# A minibinder for a DUF732 protein

The binder covers a helical face of the DUF732 domain-containing protein from Mycolicibacter engbaekii, along with a proline-rich stretch near that protein's N-terminus. This surface mixes nonpolar patches with charged side chains.

Target sequence: MDPGYCGARQDPLDCVPYVGPTPPPPNRAEAAYLNNVRGHYPGDDATLLKIGRGTCIMLRGGTSTDYVVHDVAAHMKITAAAADQVVDAAIANICPELTVGADGVARPGR

Starting binder, 72 residues: MSSSDFVKMVVKNLEERFFKATGIEPSEEDREEFFEELYEIIEYAIDNGLAFTPRQIRRGWERFQAKKKKKA

Structure prediction before any mutation:
């Protein structure tokens, strides 16, 4: 029994990853994120989208926003203040279920 | 700016947090092999906008360990 390619809702551990030449287009939330960052920070849409998606993966994994901001700033070669704006846009649009607590860690809202 | 470098940074972040949180001290070989497996999965998740959670990292580690035992 061969597992099929991963769909949007499948666990990537239970399916074959599809590695195509082009990523799928951004969904509505991701498009909103792009509208906030496109033209303001370095990178084309594809690069900015990867940064937004990866930011949310790290935050959902429990990494503090400060740590993520520093990683993003270093990667994009921008200031920490600019990276904070990118991370804020990613939270507001791509992973809005997260709430940043007083300790700087983003958690699903309560 | 390199997109593969960003993915590697995300993978390193998640792997380090996983081992620290669980207290697992893998061999250098296991750490590097697990990194490579996570890289493929996380790159796919990032490229396709899929969710990826700490629970999935633990499941990935368990499957990785099971594969190593069968090869040994």
């Amino acid at each position: 029994m061969d597992p099929g390619y991963c769909g949007a809702r499948q666990d990537p551990l239970d399916c074959v990853p599809y590695v195509g030449p082009t990523p799928p287009p951004p969904n509505r939330a991701e498009a909103a994120y792009l509208n906030n960052v496109r033209g303001h920070y370095p990178g084309d849409d594809a690069t900015l989208l990867k940064i937004g998606r990866g930011t949310c993966i790290m935050l959902r994994g429990g990494t503090s926003t400060d740590y993520v901001v520093h990683d993003v700033a270093a990667h994009m070669k921008i200031t920490a203040a600019a990276a904070d704006q990118v991370v804020d846009a990613a939270i507001a649009n791509i992973c809005p279920e997260l709430t940043v607590g007083a300790d700087g860690v983003a958690r699903p809202g309560r | 700016m390199s997109s593969s470098d960003f993915v590697k940074m995300v993978v390193k972040n998640l792997e380090e947090r996983f081992f620290k949180a669980t207290g697992i001290e893998p061999s250098e070989e296991d750490r590097e092999e697990f990194f490579e497996e996570l890289y493929e999965i996380i790159e796919y998740a990032i490229d396709n906008g899929l969710a990826f959670t700490p629970r999935q990292i633990r499941r990935g580690w368990e499957r990785f360990q099971a594969k190593k035992k069968k090869k040994a």

Nothing here is measured: structures and outcomes alike are computed predictions. Each round mutates the running best, initially the starting binder. Residues belong to the binder unless assigned to the target.

## Helix 1 and the end of helix 2

Does the I46L/G49S variant lose affinity for the target? Yes, it is predicted to, so the starting binder stays. In helix 2, L46 keeps the backbone hydrogen bond to target R53 but gives up isoleucine's packing against target G54. In the following loop, S49 adds a hydrogen bond to target E30, which glycine only grazes. That bond may not repay the altered packing.

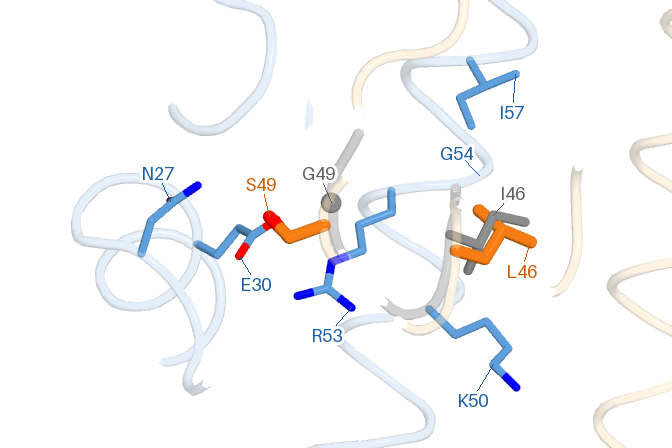
I46L/G49S near target E30, R53 and G54, with old side chains gray, new ones orange and target residues blue. Throughout, dashed lines are the polar contacts of just the one model drawn; some don't hold up in repeat predictions, and the text doesn't count them.

What happens to binding in the M1N/R17Q variant? It likely goes up in the model, making this the running best. N1 abandons methionine's contacts with target P42, T47, H75 and M76. In helix 1, Q17 still lies against target G62 and T63, without arginine's hydrogen bond to the backbone. These losses do not explain the gain.

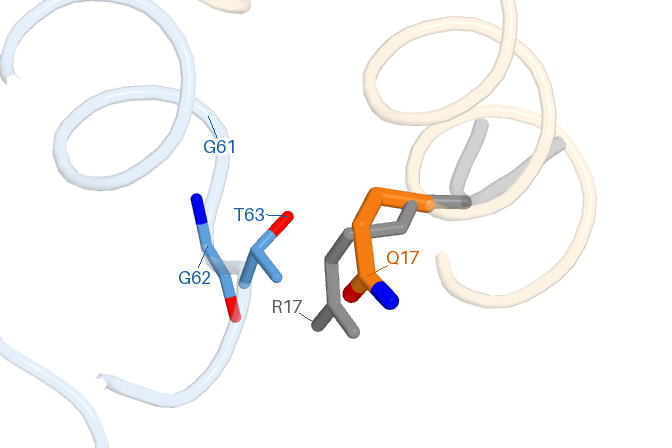
R17Q beside target G61, G62 and T63.

What is the consequence of F6Q/Y44F for target engagement? Much weaker engagement is predicted, and the variant cannot be placed reliably. F6, in helix 1, normally nestles among target K50, I51, G54 and H75, whereas Y44, in helix 2, only skims the surface. Replacing the well-packed ring with a polar amide is the likelier cause.

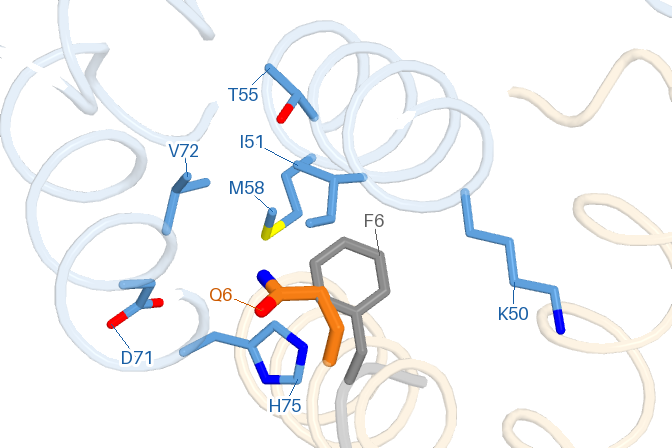
F6Q laid onto the earlier pose, near target K50, I51 and H75.

Suppose someone swaps in L50M/A51V. Is that an upgrade for binding? No, the prediction is more of a wash, and neither mutation is kept. Both loop positions go from glancing contact to packing, M50 against target C6, Q10 and P12, and V51 against target R60. Extra contact need not improve a design.

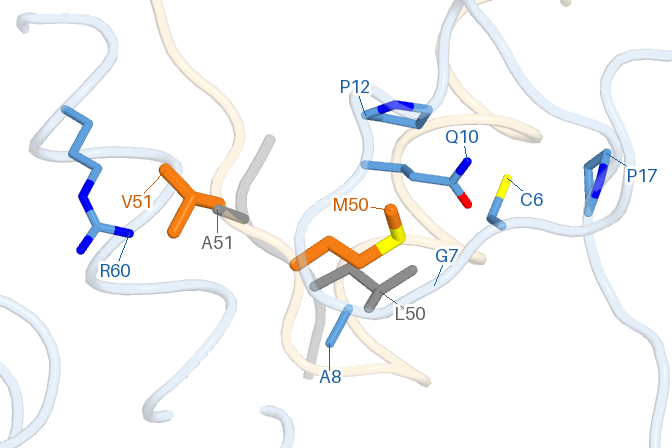
L50M/A51V with target C6, Q10, P12 and R60.

Is the F6Y/N13Q variant a weaker or stronger partner? Weaker, the prediction suggests. Y6 retains phenylalanine's contacts and adds hydrogen bonds to the backbone of target I51 and T55. Further along helix 1, Q13 loses asparagine's hydrogen bond to target T63. Either that loss or the cost of burying a hydroxyl could be responsible.

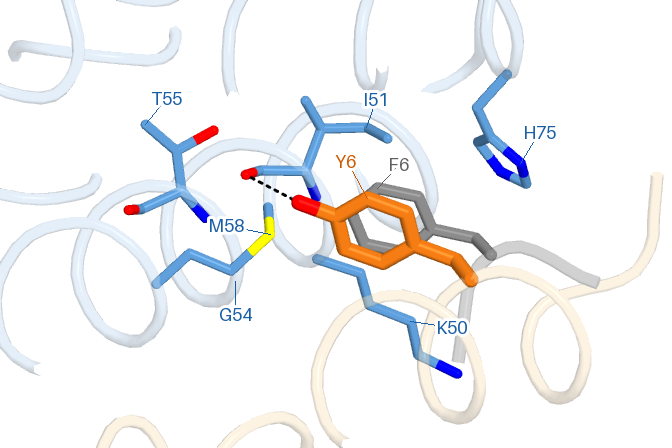
F6Y among target I51, G54, T55 and H75.

## Around target P12 and the helical face

Would E40L/F52M help or hurt the interaction? It is predicted to help, and becomes the running best. E40 in helix 2 has no lasting contact, whereas L40 reaches target V16. In the loop, M52 rests on target P12 in place of phenylalanine's contact with target I57, and I41 and Y44 also meet that proline. Better coverage of this nonpolar patch plausibly explains the pair's gain.

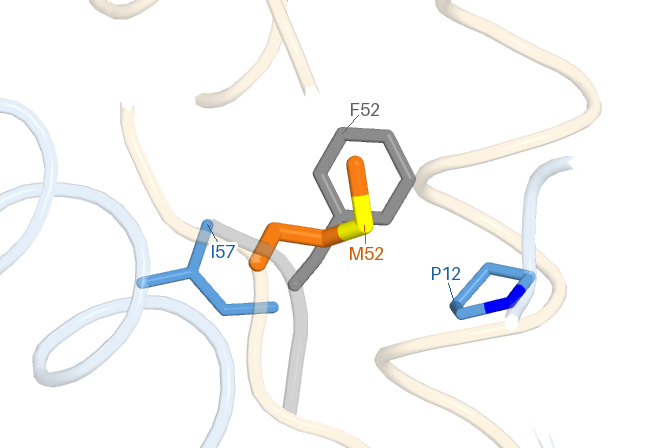
F52M with target P12 and I57.

Does the F6Y/A45R variant lose affinity? Yes, a large loss is predicted. Y6 again hydrogen-bonds to the target backbone. In helix 2, R45 gives up alanine's packing on target P12, while L40 leaves target V16. A long, charged side chain may disrupt this nonpolar patch, though the tyrosine could share the blame.

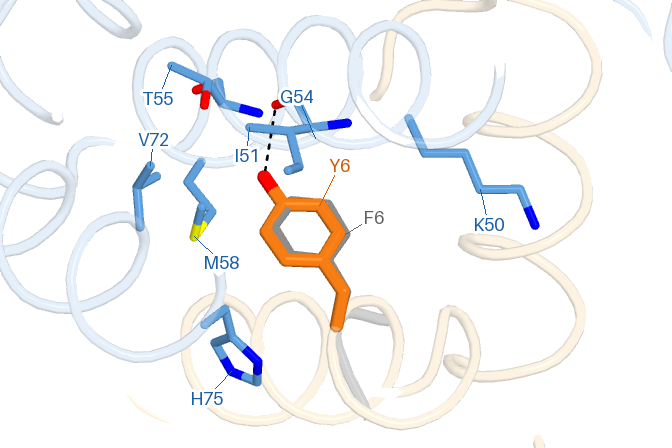
F6Y surrounded by target I51, T55, M58 and H75.

What happens to binding with F6L/M9Q? It is expected to fall sharply, and no dependable bound arrangement emerges. The pair removes the F6 ring and the helix 1 methionine that lies across target M58 and D71. Leucine may fill the ring's space poorly, or glutamine may be too polar beside a target methionine.

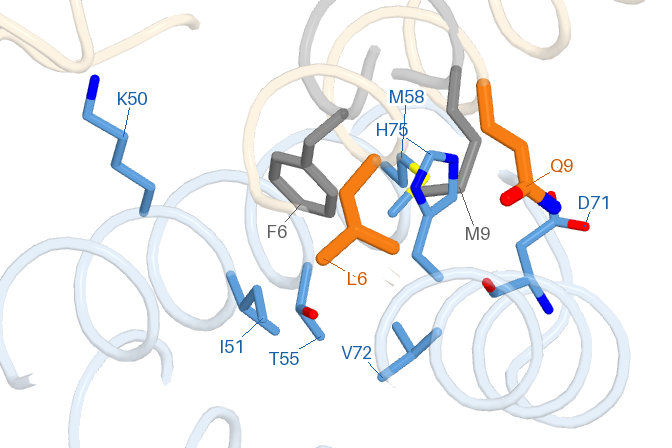
F6L/M9Q laid onto the earlier pose, near target I51, M58, D71 and H75.

What consequence does E16F/G49N have for engagement? Probably far weaker engagement, according to the model. E16 in helix 1 only brushes target Y67, and F16 finds no stable partner. N49 hydrogen-bonds to target E30, but I46 loses its backbone bond to target R53. Glycine may allow a loop shape that serine and asparagine disfavor, although neither is tested alone.

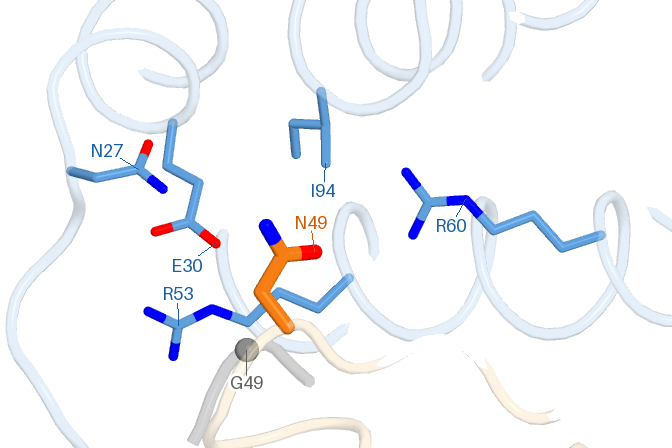
G49N near target E30, R53 and R60.

Suppose A45F/L50H goes in. Is that an upgrade? No, it is a steep predicted downgrade. F45 adds target L13 to alanine's contact with target P12, while H50 loses leucine's contact with target Q10. Both L40 and I41 shed packing. As with arginine, bulk at position 45 may crowd its helix 2 neighbors away.

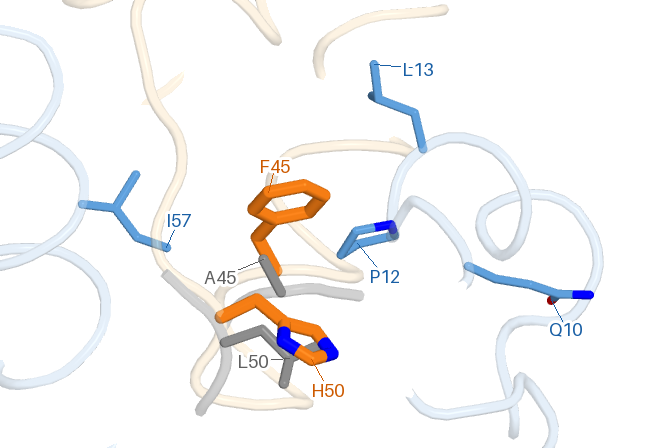
A45F/L50H beside target Q10, P12 and L13.

Is the Y44V/N48P variant a weaker or stronger partner? Much weaker, it appears from the model, and the binder shifts position. V44 loses tyrosine's packing on target P12 and C15. P48 trades asparagine's contact with target P24 for target E30 and R60. Valine's short reach and proline's tendency to distort helices could both unsettle helix 2.

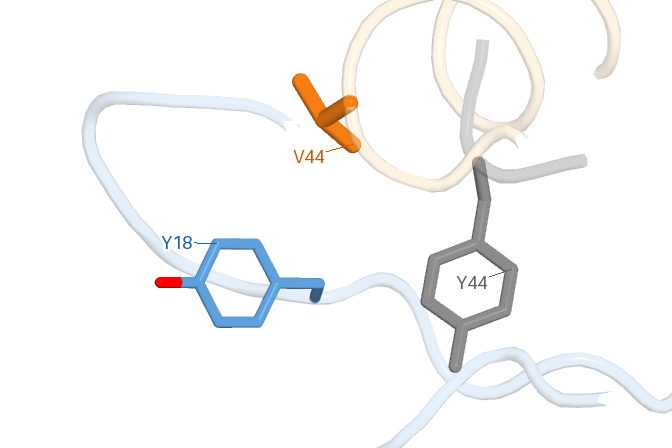
Y44V near target Y18, with the old binder laid onto the new pose.

## The loop, helix 3 and neighboring contacts

Would A51D/M52Q help or hurt the interaction? Hurt, by prediction. D51 adds a salt bridge to target R60, where alanine simply packs, and a backbone hydrogen bond to target Q10. However, Q52 scarcely reaches methionine's partner, target P12, and L40 and I41 leave target V16. The polar gains seem not to offset the lost nonpolar packing.

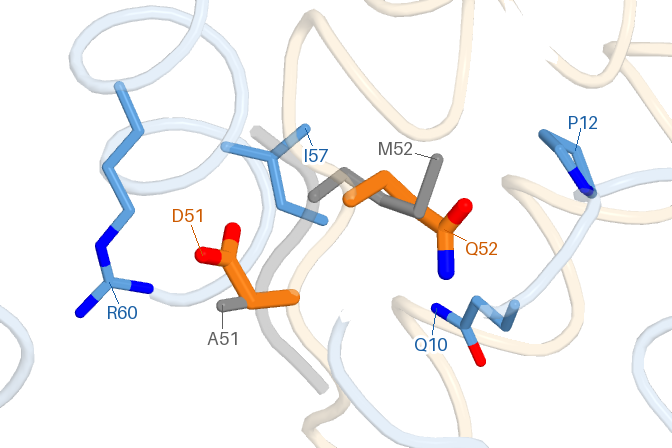
A51D/M52Q with target Q10, P12 and R60.

Does the F6R/G49S variant lose affinity? Yes, predicted affinity drops heavily, with no trustworthy placement of the binder. Arginine would bring positive charge into the phenylalanine's site beside target K50 and I51, probably a poor match. Serine also replaces the flexible loop glycine, so the effects cannot be separated.

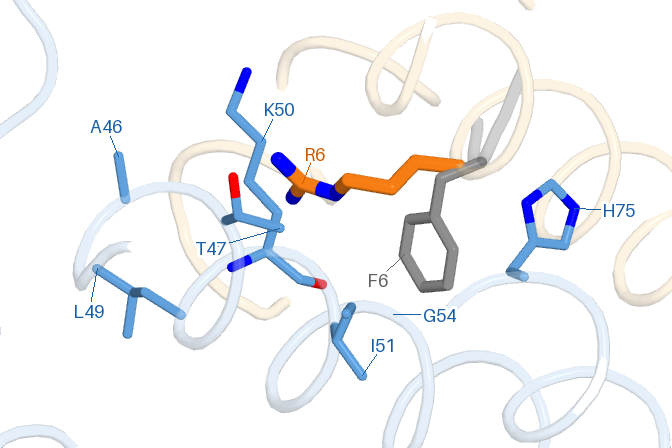
F6R laid onto the earlier pose, near target K50, I51 and H75.

What happens to binding in the E16L/Q56D variant? It is predicted to rise, and this becomes the running best. L16 makes no lasting contact where glutamate grazes target Y67. In helix 3, D56 loses glutamine's hydrogen bond to target D11. Q17 gains target G61, but I41, A45 and L50 each lose packing, so the contacts offer no clear explanation.

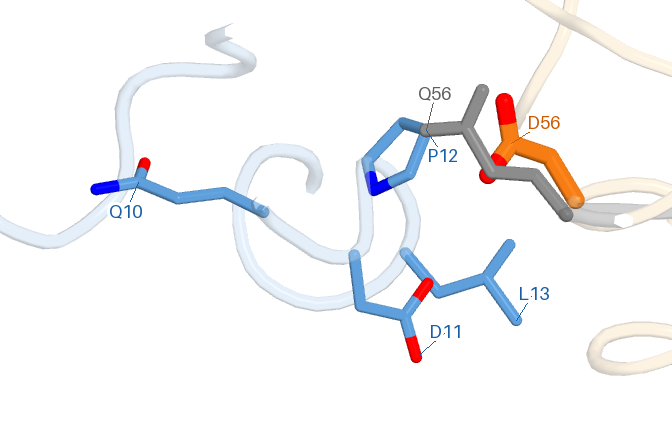
Q56D near target D11 and L13.

What does Y44H/L50P do to engagement? The model points to weaker engagement. H44 lies against target C15 and V16 just as tyrosine does, and position 50 remains marginal, brushing target C6 instead of target I57. The contacts reveal little, though a more polar ring or a stiffer loop might matter.

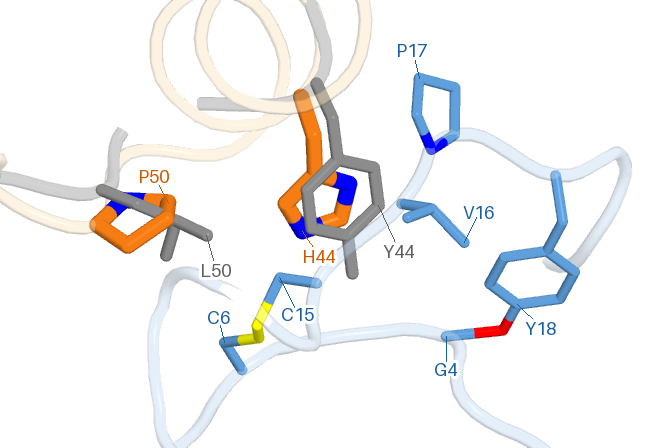
Y44H/L50P with target C6, C15 and V16.

Suppose someone swaps in A51K/P54A. Is that an upgrade? No, predicted binding is about level, and the pair is not kept. K51 packs against target R60, which alanine only grazes, but brings like charges together. In helix 3, A54 exchanges proline's packing on that arginine for a hydrogen bond between backbones and contact with target G61. Gains and costs may cancel.

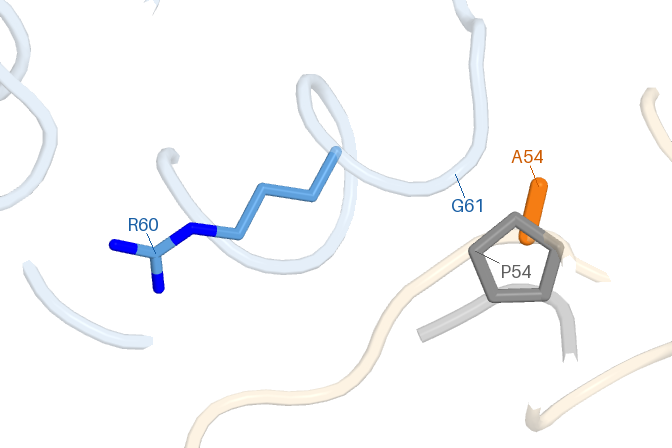
P54A beside target R60 and G61.

Is the Q17N/M52F variant a weaker or stronger partner? Far weaker, the prediction suggests. The shorter N17 hydrogen-bonds to target T63 but loses glutamine's packing along target G61, G62 and T63. F52 retains methionine's contacts with target P12 and I57 and adds target L13. Lost reach at 17 or a rigid ring at 52 could account for the drop.

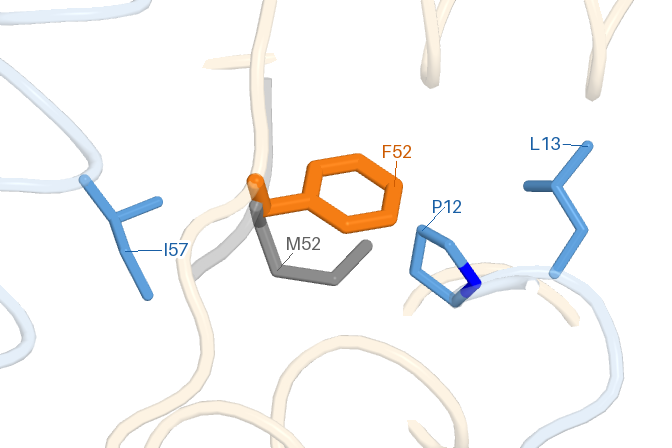
M52F with target P12, L13 and I57.

## The whole interface

The overall best carries M1N/E16L/R17Q/E40L/F52M/Q56D. Its interface is modelled with confidence, and it is predicted to bind far better than the start.

Final sequence: NSSSDFVKMVVKNLELQFFKATGIEPSEEDREEFFEELYLIIEYAIDNGLAMTPRDIRRGWERFQAKKKKKA

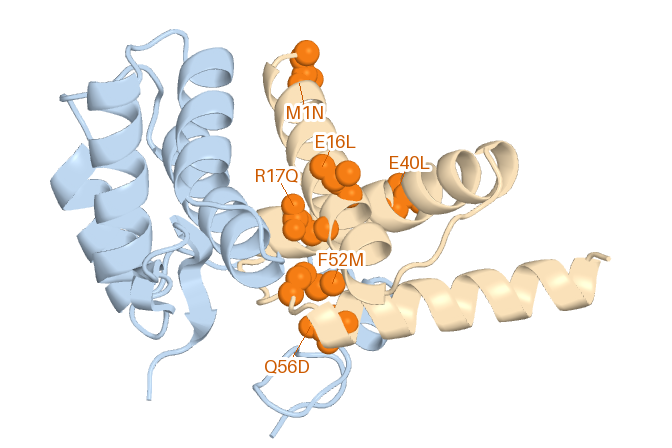
The final complex, with the target pale blue, the binder pale orange and mutated side chains as orange spheres.

On the helical face, the predictions favor phenylalanine at position 6, against target K50, I51, G54 and H75. Every variant replacing it fares worse, though each carries a second mutation. Nonpolar M9 and V10 cover target M58, and Q17 reaches the loop around target G62.

Around target P12 and V16, they favor nonpolar packing from I41, Y44 and a flexible M52, with a small alanine at 45. L40 arrives with M52, but its own contact does not persist. Polar contacts complete the modelled interface: the I46 and D47 backbones bond to target R53, while D47, R59 and R63 pair with target K50, D11 and D14, respectively.

The predictions argue against bulk at 45, replacing Y44 or G49, and gaining hydrogen bonds at the expense of packing. Because all mutations come in pairs, each single-position preference remains an inference.